Recognizing a helical surface of a MarR family regulator

The helical surface of this DNA-binding MarR family transcriptional regulator from Bacillota posed a problem of mixed chemistry. Methionine, leucine, isoleucine and tyrosine lay among charged and polar side chains, so a binder had to cover nonpolar patches without stranding the groups around them.

Target sequence: MDPKTDNQNEYELFHMVAEINEITYSMNARLMKERQSLFNEDLTSKQTIIMDLVKKESQLSISQLAEAMNVTSSAVSQIVSKLEKEKYLLRAINPDNRREIIVQLDEKGHHYYAKEEEINREIVNRFYSRMKMEDMIQLRDILQKLNLIVEEELSR

Starting design, a 64-residue minibinder: MKMTVKEAKEELDEAKEHFILKYKVYKRGGSPSSEDDDNGAFSLNFAYARVQLALSQYLKAKAQ

The structures were models, and computation alone decided whether a change helped, harmed or left binding as it was. Below, residues belong to the binder unless assigned to the target.

1. The first candidate was K22Y+D36L+F42Y+R50A. K22 and D36 had formed salt bridges with target D52 and K55, F42 had rested against target N120 and V124, and R50 against target M32. The set was predicted to diminish binding sharply and was discarded. No reliable complex emerged, so lost charge pairing was only a possible cause.

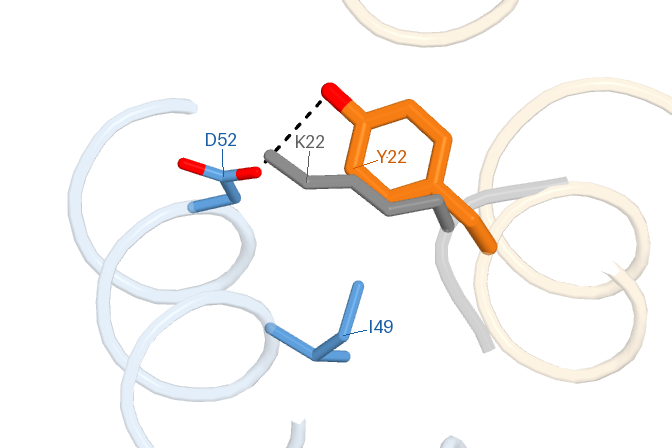
K22Y beside target I49 and D52, with the old side chain gray, the new one orange and target residues blue. In every panel, a dashed line is a polar contact in that particular model; a bond that most other predictions lack is treated as absent in the text.

2. A49W enlarged a second-helix alanine that touched target N28 and M32. Predicted binding held level, and the parent sequence stayed. Tryptophan kept those neighbors and reached target Y25, suggesting room for bulk but little reward for it.

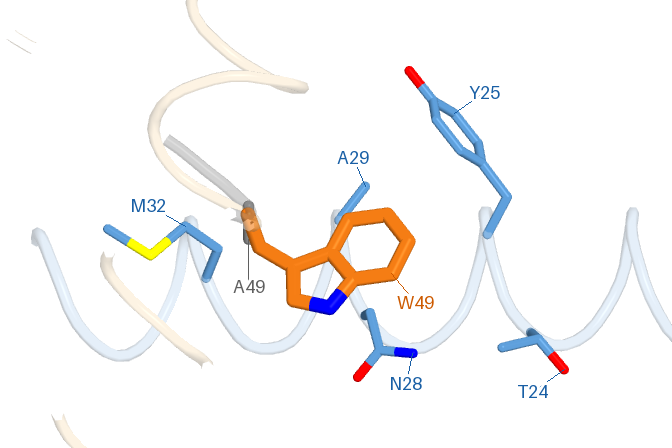
A49W with target Y25, N28 and M32.

3. R28A shortened a loop arginine that lay against target L53, made a backbone hydrogen bond to target K56 and paired with target E57. The candidate matched the parent sequence in silico and was not adopted. Alanine made no lasting contact, so the arginine's interactions apparently contributed little net benefit, as is common for solvent-exposed ion pairs.

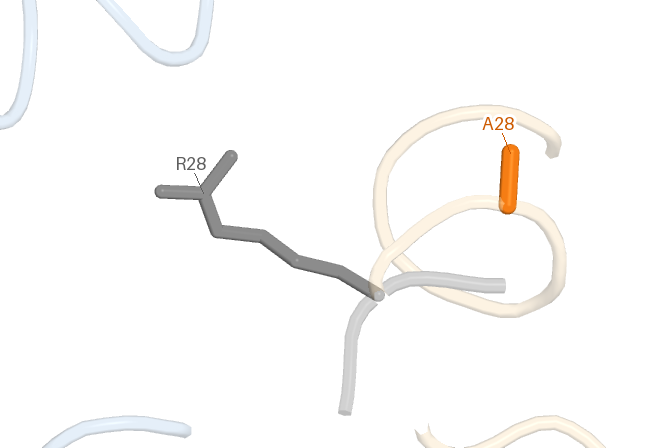
R28A, with the old binder laid onto the new pose and no target residue near enough to draw.

4. In N45H+L53V, the asparagine had only grazed target N28, while the leucine had touched target K33. This pair outperformed the starting design in silico and became the parent sequence. H45 hydrogen-bonded to target N28, V53 nestled against target A29, M32 and K33, and N39 and S43 gained hydrogen bonds to target E116. The compact valine may have seated the helix better, though neither change was tested alone.

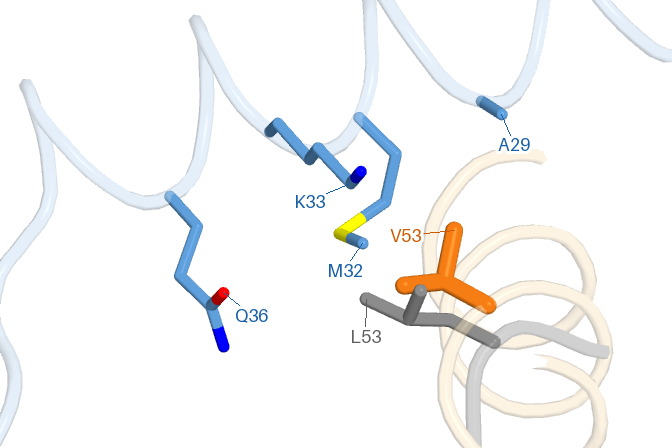
L53V among target A29, M32, K33 and Q36.

5. E17L+R28H+F42N+F46Q altered a glutamate at the fringe of target S45 and K46, the loop arginine, and two phenylalanines. F42 had covered target N120 and V124, and F46 target L31, M32 and R35. A large predicted loss of binding ruled the candidate out. L17 and H28 made only glancing contact, N42 disengaged, and Q46 retained just target R35. Uncovering the nonpolar surface was the likeliest cost.

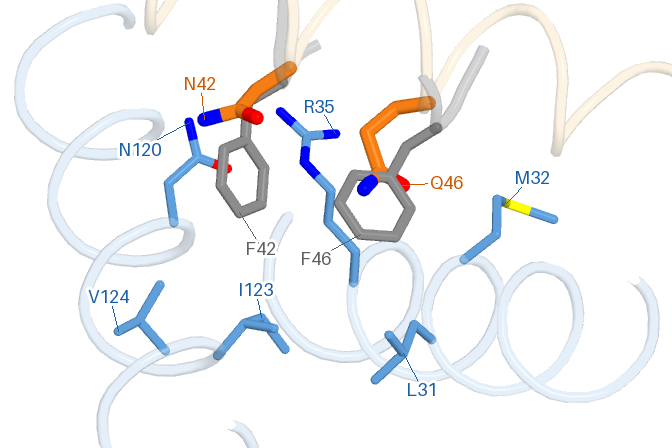
F46Q and F42N with target L31, M32, R35, N120 and V124.

6. R28A+R50M+Q52E+V53A combined the loop truncation with changes to R50, on target M32, Q52, on target Y25, and V53, on target A29, M32 and K33. It underperformed badly in silico and was dropped. M50 and E52 kept their partners, but A28 lost contact and A53 scarcely reached target M32. Since R28A alone had been neutral earlier, suspicion fell on the helix changes, particularly the reduced packing at 53.

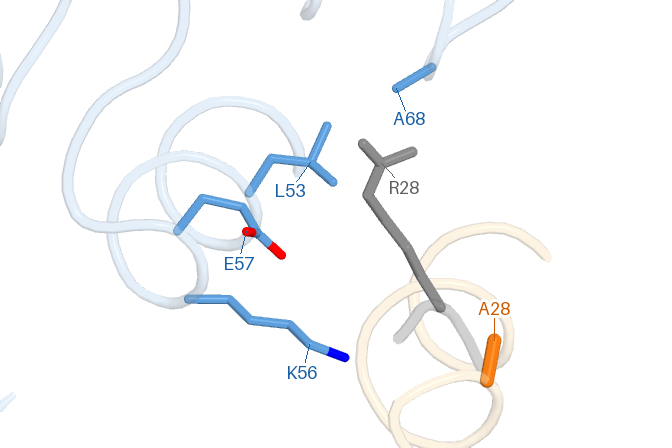
R28A near target L53, K56 and E57.

7. Next came Y26F+F42Y+S43Q+Q52A. Y26 had skimmed target K56, F42 had met target N120 and V124, S43 had hydrogen-bonded to target E116, and Q52 had leaned on target Y25. The changes were predicted to diminish binding and were not kept. F26 remained marginal and Q43 preserved the hydrogen bond, but Y42 lost target V124 and A52 hardly reached target Y25. Poorer packing at those two sites could explain the result.

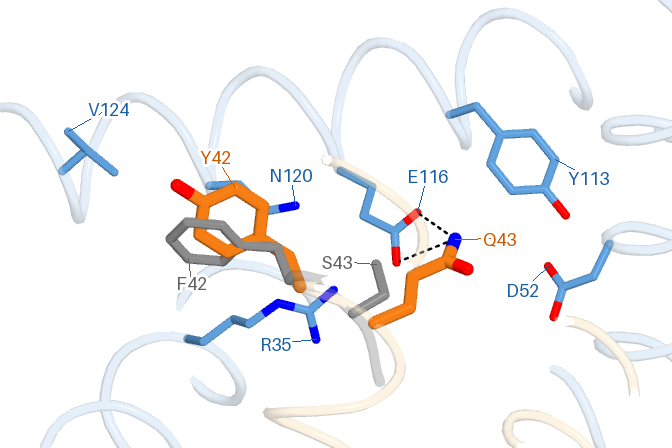
S43Q and F42Y with target R35, E116, N120 and V124.

8. F46Y+R50M changed the ring over target L31, M32 and R35 and the arginine beside target M32. In silico, the pair underperformed the parent sequence, which was retained. Both new residues kept the same neighbors, yet N39 and S43 lost their hydrogen bonds to target E116. Either change might have nudged the helix away from these polar contacts.

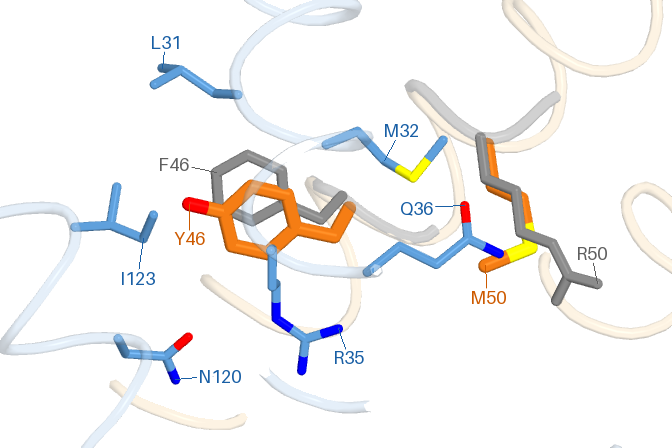
F46Y and R50M with target L31, M32 and R35.

9. E35V removed a negative charge that sat near another, target E117. Modelled binding was essentially unchanged, and the valine was not carried forward. It merely brushed target E117, and the repulsion it relieved had presumably been weak.

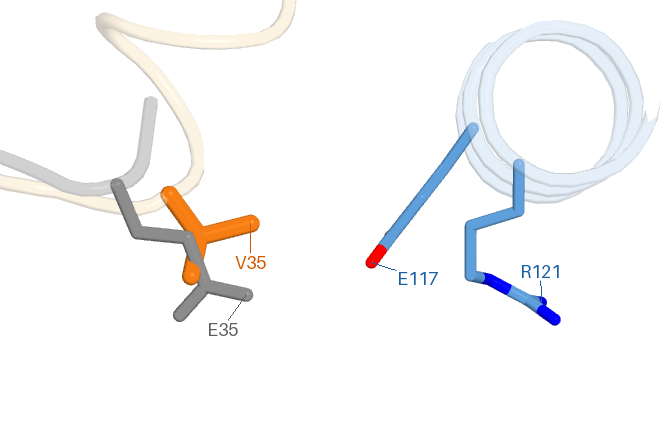
E35V beside target E117 and R121.

10. R28D reversed the charge of the loop residue that contacted target L53, K56 and E57. The prediction was a draw, leaving the parent sequence in place. Aspartate found no stable partner. Like the alanine result, this suggested that the arginine's salt bridge was dispensable.

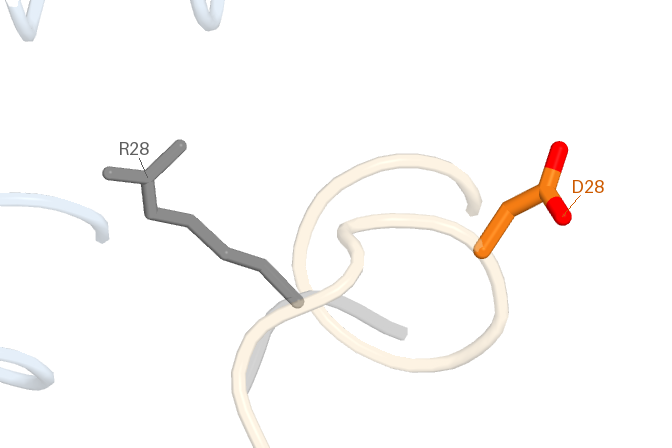
R28D, with the old binder overlaid on the new pose and no target residue close enough to show.

11. R28V+F46N+Q52N+S56G changed the loop arginine, the phenylalanine on target L31, M32 and R35, and two residues at target Y25, which Q52 contacted and S56 grazed. The candidate underperformed in silico and was set aside. V28 and G56 made no lasting contact. N46 and N52 hydrogen-bonded to target N120 and Y25, respectively, but N46 abandoned target L31 and M32. The new bonds probably could not repay the lost nonpolar burial, and glycine may have loosened the helix.

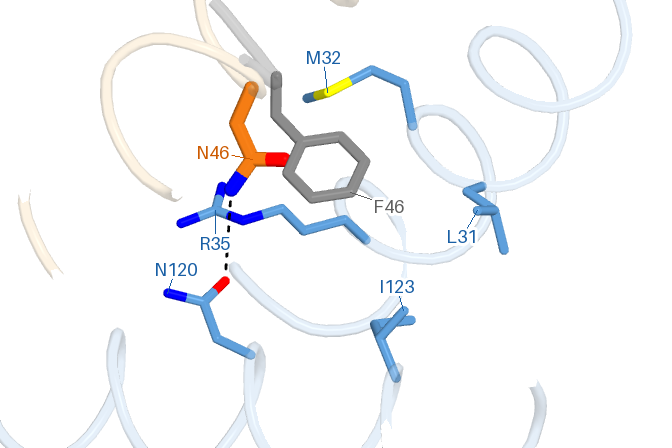
F46N with target L31, M32, R35 and N120.

12. S56R lengthened the serine that just reached target Y25. It was predicted to boost binding, and the candidate became the parent sequence. R56 lay against target Y25 and formed a salt bridge with target E22, while S43 gained a hydrogen bond to target N120. Arginine's long stem and positive tip apparently suited an aromatic ring next to a carboxylate.

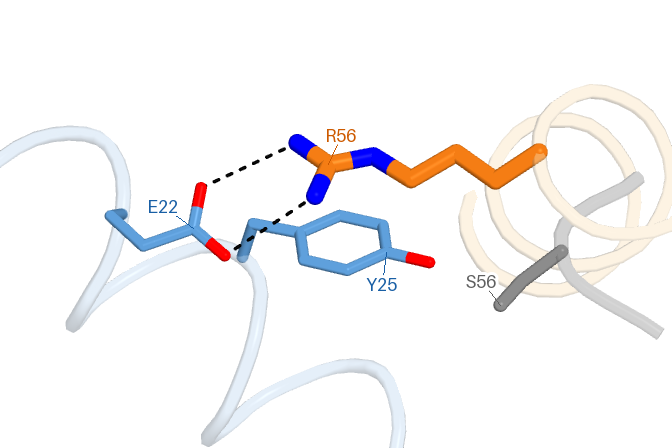
S56R with target E22 and Y25.

13. A49L+R56V changed the alanine on target M32 and the arginine engaging target E22 and Y25. Predicted binding fell, and neither change was kept. L49 added contact with target N28, but V56 lost the salt bridge and most of the contact with target Y25. Given that even tryptophan had been tolerated at 49, losing the arginine was the likelier cause.

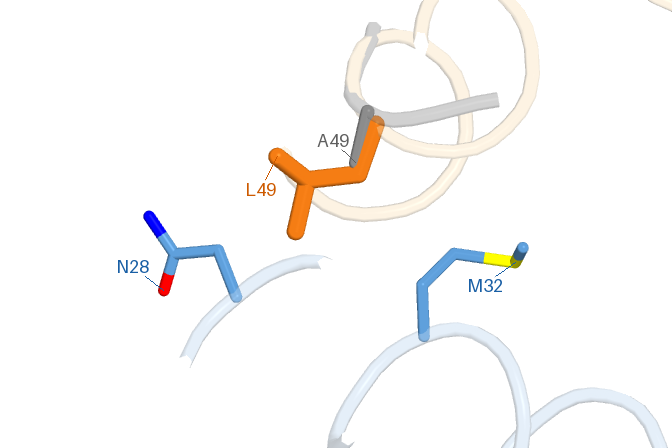
A49L with target N28 and M32.

14. E17M+R56N replaced a glutamate on the margin of target K46 and the arginine at target E22 and Y25. The parent sequence outperformed this candidate in silico and stood. M17 remained peripheral, while N56 engaged neither of the arginine's partners, presumably for lack of reach and charge.

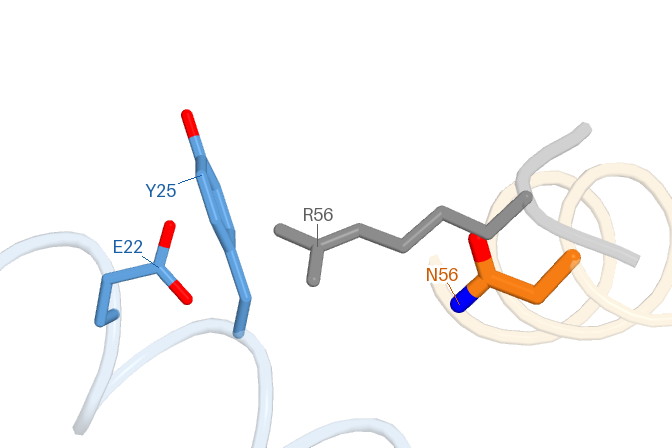
R56N near target E22 and Y25.

15. In Y26Q+S43T+R50M+Q52N, Y26 had made a backbone hydrogen bond to target K56, and S43 had hydrogen-bonded to target R35, E116 and N120. R50 and Q52 had touched target M32 and Y25. The combination was predicted to diminish binding and was rejected. M50 and N52 kept their neighbors, but Q26 lost its bond and T43 touched target E116 without bonding to it. A thinner polar network may have been responsible.

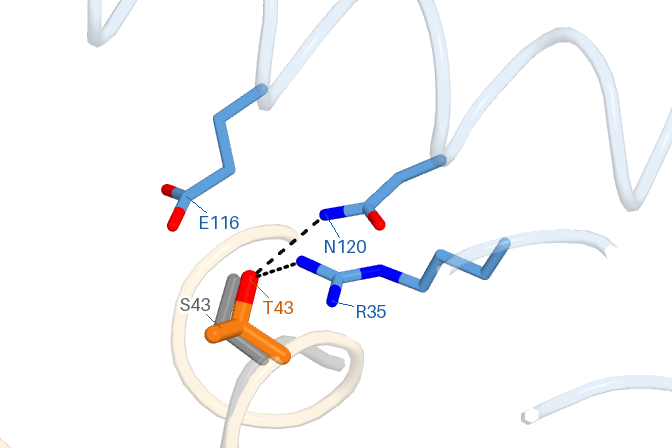
S43T with target R35, E116 and N120.

16. E14D+G30A+E35F+A49V changed a glutamate hydrogen-bonded to target S45, two residues without lasting target contact, and the alanine on target M32. The candidate outperformed the parent sequence in silico and replaced it. D14 kept the bond, A30 and F35 stayed unengaged, and V49 touched both target N28 and M32. H18 gained a hydrogen bond to target T48 and contact with target I49, while H45 lost its bond to target N28. Closer fit along both helices was plausible, but no single change could be credited.

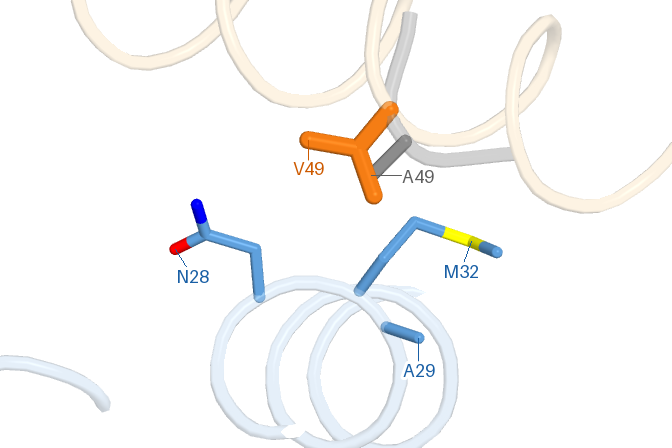
A49V with target N28, A29 and M32.

The best design carried E14D+G30A+E35F+N45H+A49V+L53V+S56R. It far outperformed the start in silico, with a confidently modelled interface.

Final sequence: MKMTVKEAKEELDDAKEHFILKYKVYKRGASPSSFDDDNGAFSLHFAYVRVQVALRQYLKAKAQ

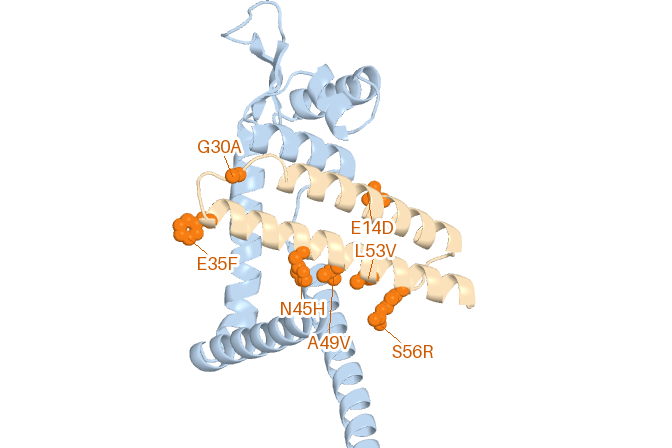
The final complex, with the target pale blue, the binder pale orange and side chains that differ from the start as orange spheres.

The predictions favored nonpolar cover from the second helix: F42 over target I123 and V124, F46 over target L31 and M32, and valines at 49 and 53 flanking target M32. Around these, they favored a small hydrogen-bonding S43 among target R35, E116 and N120, and a long, positive R56 at target E22 and Y25, the one gain traced to a single change. On the first helix, D14 and H18 supplied hydrogen bonds, L21 and V25 covered target I49 and L53, and K22 paired with target D52, although their individual worth was untested.

Positions 28 and 35 tolerated the substitutions tried alone. The predictions argued against shorter, uncharged residues at 56. They also disfavored more polar residues at 42 and 46, even tyrosine, alanine at 53, and replacement of R50 or Q52, though these were only ever tested alongside other changes.